# Recognizing a Phenylalanine Patch on a STAS/SEC14 Domain

A phenylalanine near the end of a helix marks this site on a STAS/SEC14 domain-containing protein from Christiangramia. A 67-residue minibinder gathers side chains from three helices around its ring.

Target sequence: MTSLKKIELDFANLQFFDEYVISRIKNDVLLEKNNVEILRKMCHDFYGFKKFVYIADRENDYNVNPIIYLTLLERNTLMGIAVVSRVISKLKTANFEKQFSPVAFELFQNLEEAKVWAQSLIHQE

Starting binder: PSDLKKKVENMTLKELVKEIREHPGYSEEQLEIVLKRMKEYVDKYGDANQRKFMDYFAKSVLEEKRQ

This is the structural model for those sequences.
């Protein structure tokens, strides 16, 4: 697996691909507005005005401040959010979060399915 | 405010979140009406973790409004 760019932040690792970014938040992080602002900047710096999908690969245990979902629509280039976990309880948590998302939001048990979904979302008419 | 209470009475959680997102000019009082409806739904049908999530959301929305 070869990404086009990798960025390590204090709270997350990002792997950028042409149509999606894979994000892994570190253990014990509370994801807040300032974290999301940093993520938005990193994604904007890489994608510019190109459409992309954000893939949250929830390998680690972290929490989100739900208010971050109110601010997601500031840019038109984020087409959707995928949440990936093999752990059922993490998918249950994400399923509740789905109701707060203004963009397409889907759950997957493996990363490859999320990548396929991301490509289909980008290329749909 | 009484018109807003009626408006949100039968909304789903997704619709209630959209209501807040689409009305950045809502006053604290108006936000509390929408948030109260969201809390009522989660208190009745949600689990303990969902109630904590909802409480955190509500607190964060009101704190941001107060700036």

That ring, Phe100, forms a nonpolar surface with the target's Phe96, Pro66, Ile67 and Leu70, bordered by polar residues such as Asn63 and Asn65. All structures and binding outcomes here are computed, not measured. Each swap alters the binder, and each mutant is compared with the parent sequence, the best design up to that point.

## 1. Lys14→His + Arg21→Met

On binder helix 2, Lys14 grazes target Lys98, Gln99 and Ser101, while Arg21 meets target Leu73 and Pro102 and hydrogen-bonds to the Phe100 backbone. Predicted engagement is reduced relative to the parent sequence. His14 bonds to the target's Gln99 backbone, but Met21 offers only packing. Losing arginine's hydrogen bond may matter, though this pair cannot isolate it.

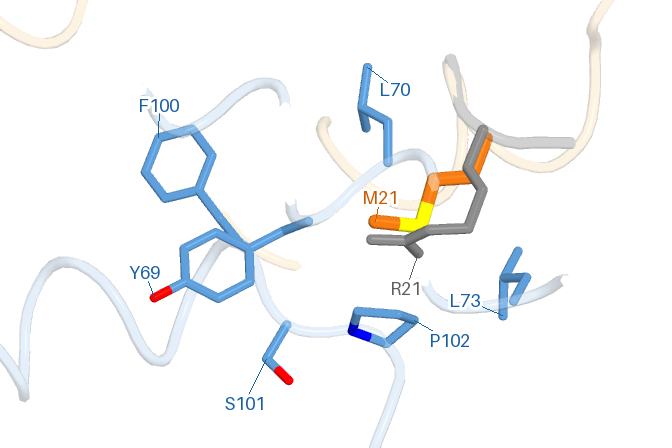
Arg21→Met beside target Leu70, Leu73, Phe100 and Pro102, with the old side chain gray, the new orange and target residues blue. The close-ups each come from a single predicted structure, whose polar contacts are dashed; the text follows the consensus of the predictions, so the two can differ.

## 2. Tyr45→His + Asn49→Gln

Neither original residue touches the target steadily. Should both swaps be made, recognition is expected to improve, and both carry forward. His45 makes no lasting contact and Gln49 only brushes target Thr93, so the contacts leave the gain unexplained.

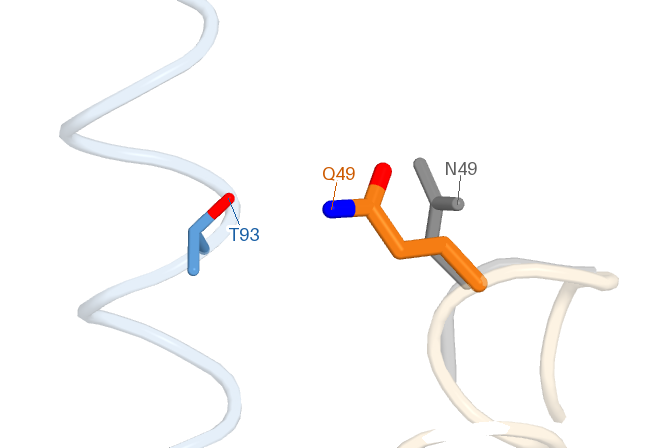
Asn49→Gln near target Thr93.

## 3. Tyr56→Arg

Tyr56, on binder helix 4, lies against target Leu30 and Asn65 and hydrogen-bonds to Glu32. In the arginine mutant, the binder's modelled hold is about the same, and tyrosine stays. Arg56 covers target Leu30, Asn65 and Pro66, so its long stem may substitute for the ring.

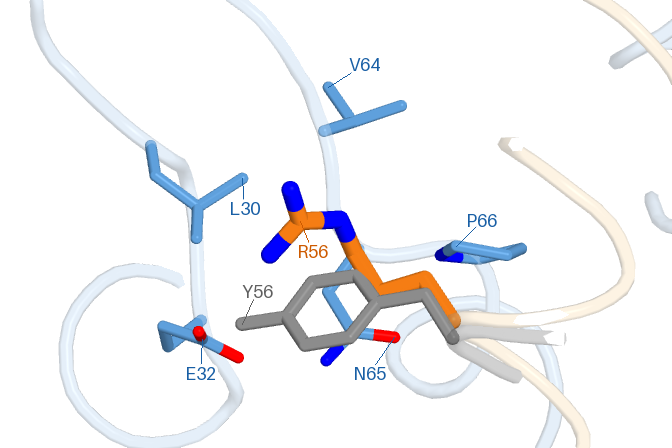
Tyr56→Arg among target Leu30, Glu32, Asn65 and Pro66.

## 4. Gln49→Leu + Tyr56→Asn

Gln49 skims target Thr93, and Tyr56 reaches target Leu30, Glu32 and Asn65. In this binder, the pair reduces predicted binding. Leu49 finds no steady partner, and Asn56 touches only target Pro66. Asparagine may offer too little packing surface, but either swap could be responsible.

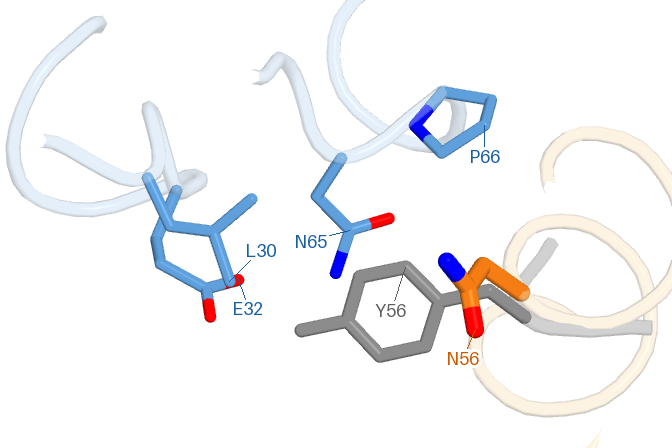
Tyr56→Asn with target Leu30, Glu32, Asn65 and Pro66.

## 5. Tyr56→Gln + Ser60→Tyr

Both original residues meet target Asn65, Tyr56 by packing and Ser60 by a hydrogen bond. The computed effect is weaker engagement. Gln56 touches target Pro66 and Tyr60 target Ile67, but neither retains Asn65. Binder Phe57 and Val61 also lose Ile67, suggesting crowding by the new ring, although the swaps are not separated.

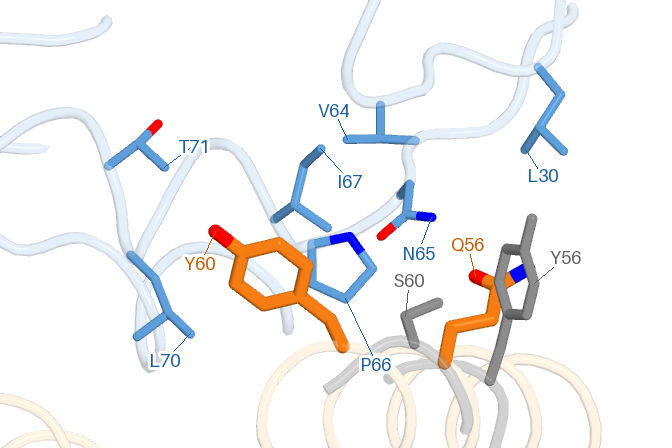
Tyr56→Gln + Ser60→Tyr near target Leu30, Asn65, Pro66 and Ile67.

## 6. Gln50→Asp

Gln50, on binder helix 4, rests against target Phe96. With aspartate there, recognition is predicted to continue much as before, and the parent sequence stands. Asp50 still reaches the ring, so this contact apparently tolerates a shorter, charged side chain.

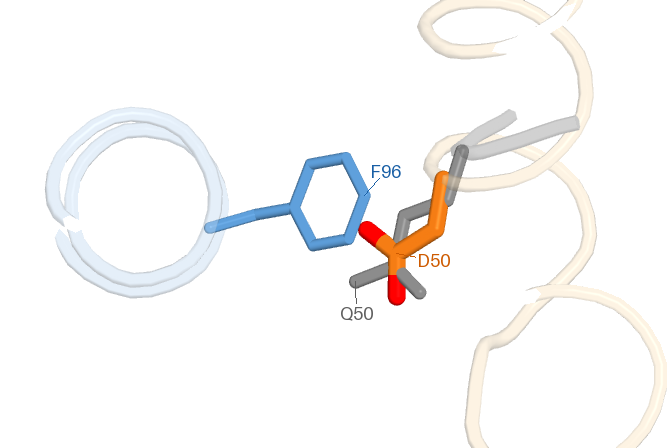
Gln50→Asp beside target Phe96.

## 7. Val17→Tyr

Val17, on binder helix 2, sits against target Phe100. In the tyrosine mutant, the predicted hold is far weaker. No reliable bound arrangement emerges, so new contacts cannot be assigned. A large ring plausibly overfills the space that valine occupies.

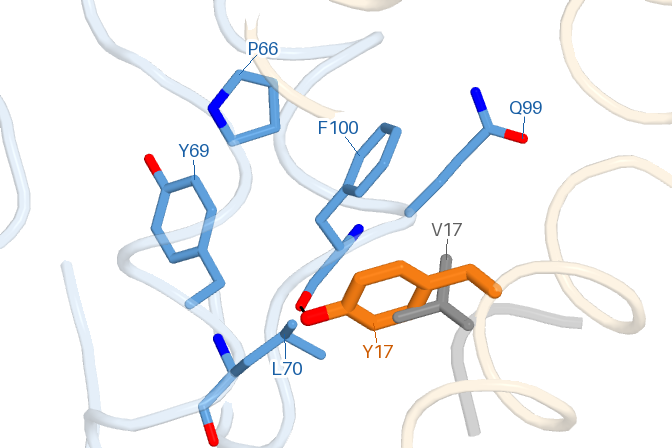
Val17→Tyr near target Leu70, Gln99 and Phe100.

## 8. Tyr56→Leu

Tyr56 contacts target Leu30 and Asn65 and bonds to Glu32. Leucine here boosts predicted binding and enters the parent sequence. Leu56 touches only target Asn65. The Glu32 bond thus appears dispensable, but the contacts do not account for the improvement.

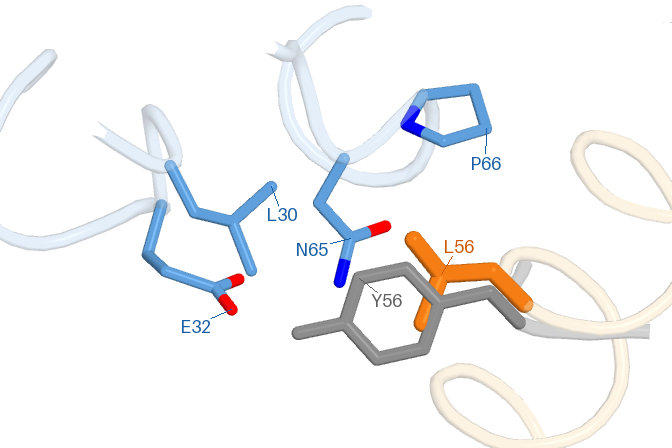
Tyr56→Leu among target Leu30, Glu32, Asn65 and Pro66.

## 9. Arg21→Met

Arg21 lies along target Leu70, Leu73 and Pro102 and bonds to the Phe100 backbone. With this swap alone, modelled engagement falls. Met21 keeps the packing partners but cannot donate the hydrogen bond, and binder Ile20 loses target Leu70. Arginine's polar tip probably helps anchor helix 2.

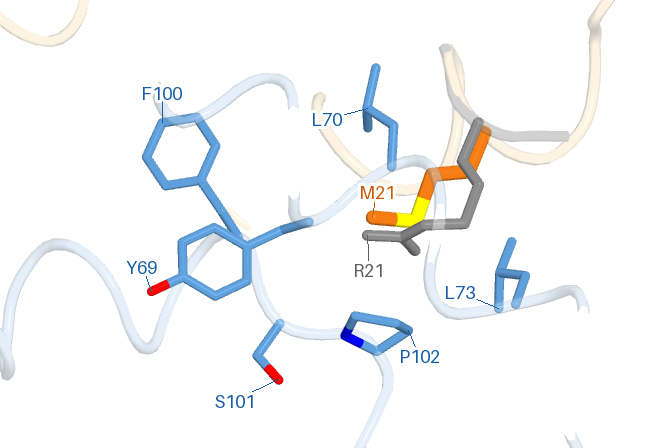
Arg21→Met with target Leu70, Leu73, Phe100 and Pro102.

## 10. Arg21→Met + Phe53→Arg

Arg21 bonds to the target backbone, while Phe53, on binder helix 4, nestles among target Pro66, Phe96, Glu97 and Phe100. Should both be replaced, recognition is expected to deteriorate. Arg53 keeps target Phe96 and forms a salt bridge with Glu97, but gives up Pro66 and Phe100. Met21 again lacks the backbone bond and is unfavorable alone, so the share owed to Arg53 is unclear.

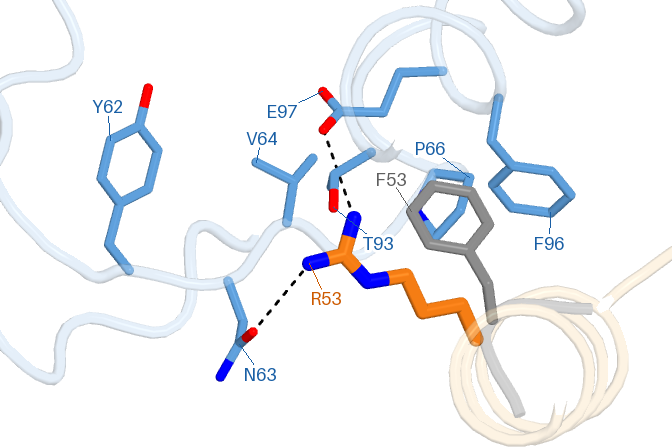
Phe53→Arg among target Pro66, Phe96 and Glu97.

## 11. Gln50→Leu + Phe57→Leu

Gln50 meets target Phe96, and Phe57, farther along helix 4, spans target Pro66, Ile67, Leu70 and Phe100. This mutant's computed hold is far weaker. The leucines keep those partners, yet binder Leu13, Ile20 and Val42 lose contacts. A smaller residue at position 57 might unsettle the fit, though Leu50 may contribute.

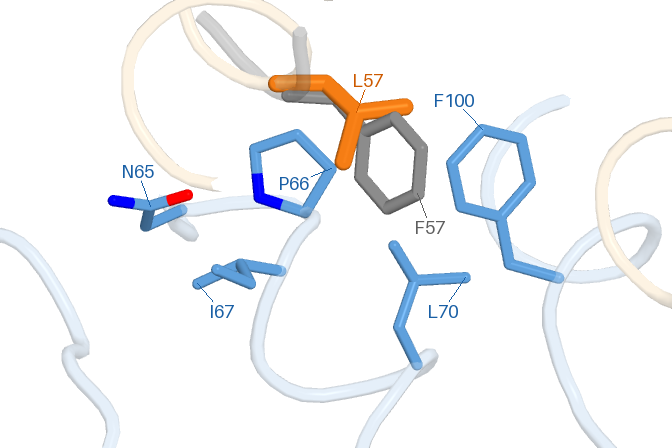
Phe57→Leu against target Pro66, Ile67, Leu70 and Phe100.

## 12. Val17→Thr + Phe57→Met

Val17 and Phe57 both press against target Phe100. Together, these swaps greatly reduce predicted binding. Thr17 adds target Leu70, while Met57 loses target Ile67. A hydroxyl in nonpolar surroundings, a flexible chain replacing a rigid ring, or both could explain the drop.

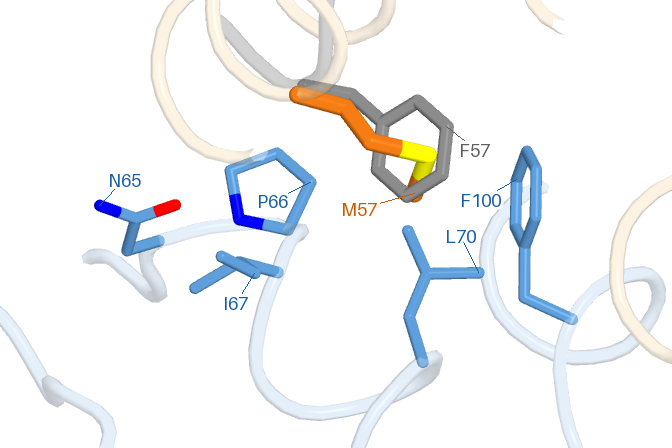
Phe57→Met with target Pro66, Ile67, Leu70 and Phe100.

## 13. Phe53→Tyr

Phe53 touches target Pro66, Phe96, Glu97 and Phe100. Predicted engagement improves with tyrosine, which is retained. Tyr53 leaves Phe100 but keeps the others, reaches target Thr93, and hydrogen-bonds to target Asn63 and the Val64 backbone. Binder Gln49 also bonds to Asn63. The hydroxyl likely ties the ring to this target loop while preserving aromatic packing.

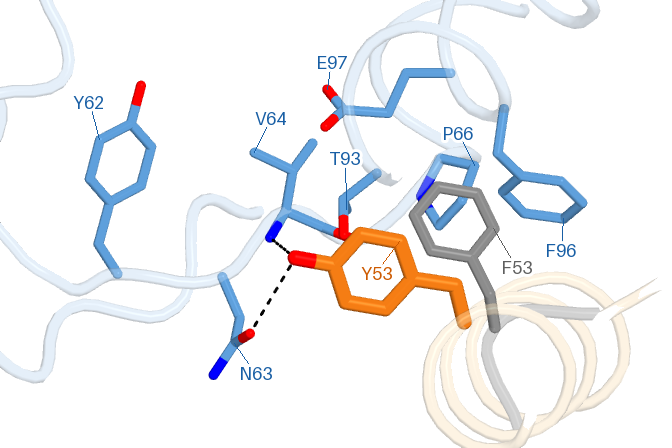
Phe53→Tyr among target Asn63, Val64, Pro66 and Phe96.

## 14. Gln50→Met

Gln50 still leans on target Phe96. Should methionine replace it, modelled recognition remains essentially unaltered, so glutamine stays. Met50 adds target Lys92, but losses elsewhere, including binder Glu64's contact with target Lys33, may offset that.

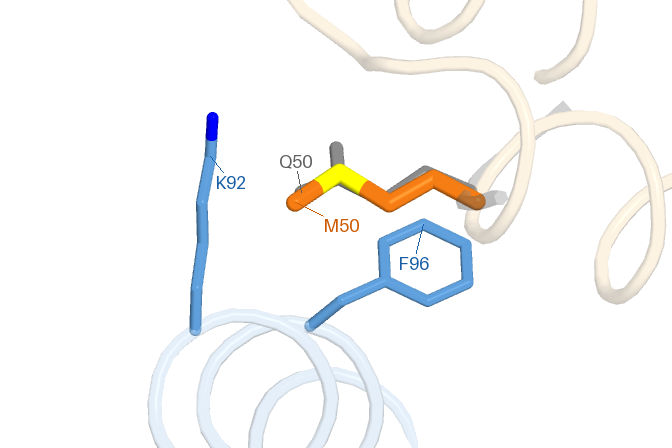
Gln50→Met beside target Lys92 and Phe96.

## 15. Val17→Gln + Ser60→Leu

Val17 contacts target Phe100, while Ser60 bonds to target Asn65 and touches Ile67. In this mutant, the predicted hold is far weaker, and the binder cannot be placed reliably. Glutamine may be too long and polar for its niche, and leucine cannot supply serine's hydrogen bond. Either could be the cause.

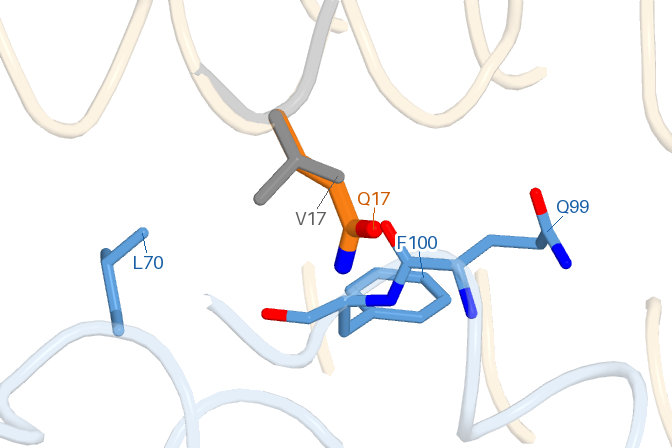
Val17→Gln, overlaid on the parent's pose, near target Leu70, Gln99 and Phe100.

## 16. Ser60→Val

Ser60 sits against target Ile67 and bonds to Asn65. Valine here sharply reduces computed binding. Val60 keeps Ile67 but loses the bond, and binder Ile20, Met38 and Val42 lose their target packing. The missing hydroxyl and added branching probably disturb how the whole binder sits.

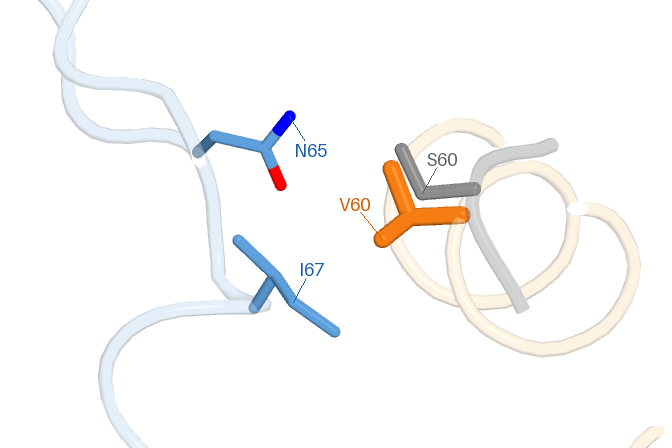
Ser60→Val beside target Asn65 and Ile67.

## 17. Tyr26→Phe

Tyr26 occupies a binder loop with no persistent target contact. Predicted engagement is comparable to that of the parent sequence, which is kept. Phe26 also stays clear of the target, presumably why the hydroxyl matters little.

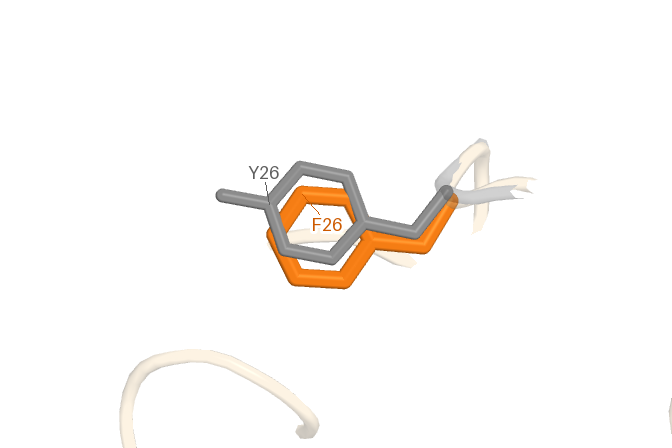
Tyr26→Phe, with no target residue close enough to draw.

## What the predictions favor

The best design combines Tyr45→His + Asn49→Gln + Phe53→Tyr + Tyr56→Leu. Its interface is confidently modelled, and its predicted binding is far better than the starting binder's.

Final binder: PSDLKKKVENMTLKELVKEIREHPGYSEEQLEIVLKRMKEYVDKHGDAQQRKYMDLFAKSVLEEKRQ

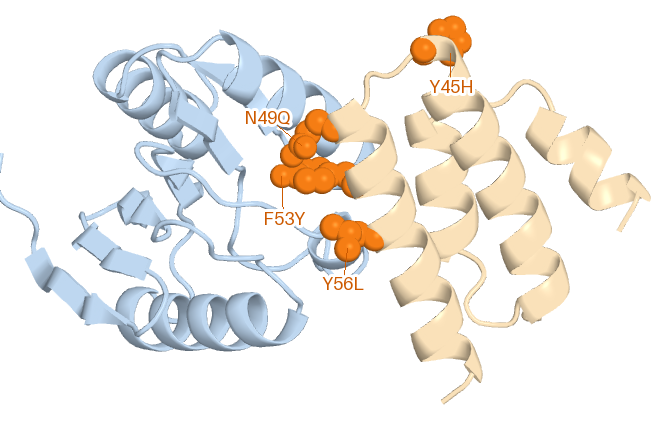
The final complex, with the target pale blue, the binder pale orange and side chains that differ from the start as orange spheres.

The predictions favor a closely fitted nonpolar center. Compact Val17 and aromatic Phe57 on the binder meet target Phe100, supported across the patch by binder Leu13, Ile20, Met38, Val42 and Val61. Hydrogen bonds surround this center: binder Arg21 to the target backbone, binder Tyr53 to target Asn63 and Val64, and the binder's small Ser60 to target Asn65. Binder Asp47 and Glu64 form salt bridges with target Lys92 and Lys33 respectively, though no swap tests them.

Binder position 56 does best with leucine among the residues tried, while positions 26 and 50 tolerate their single swaps. The predictions argue against a bulky ring at 17, methionine at 21 and larger replacements for serine at 60. They also favor keeping Phe57, with the caution that it is replaced only alongside other swaps.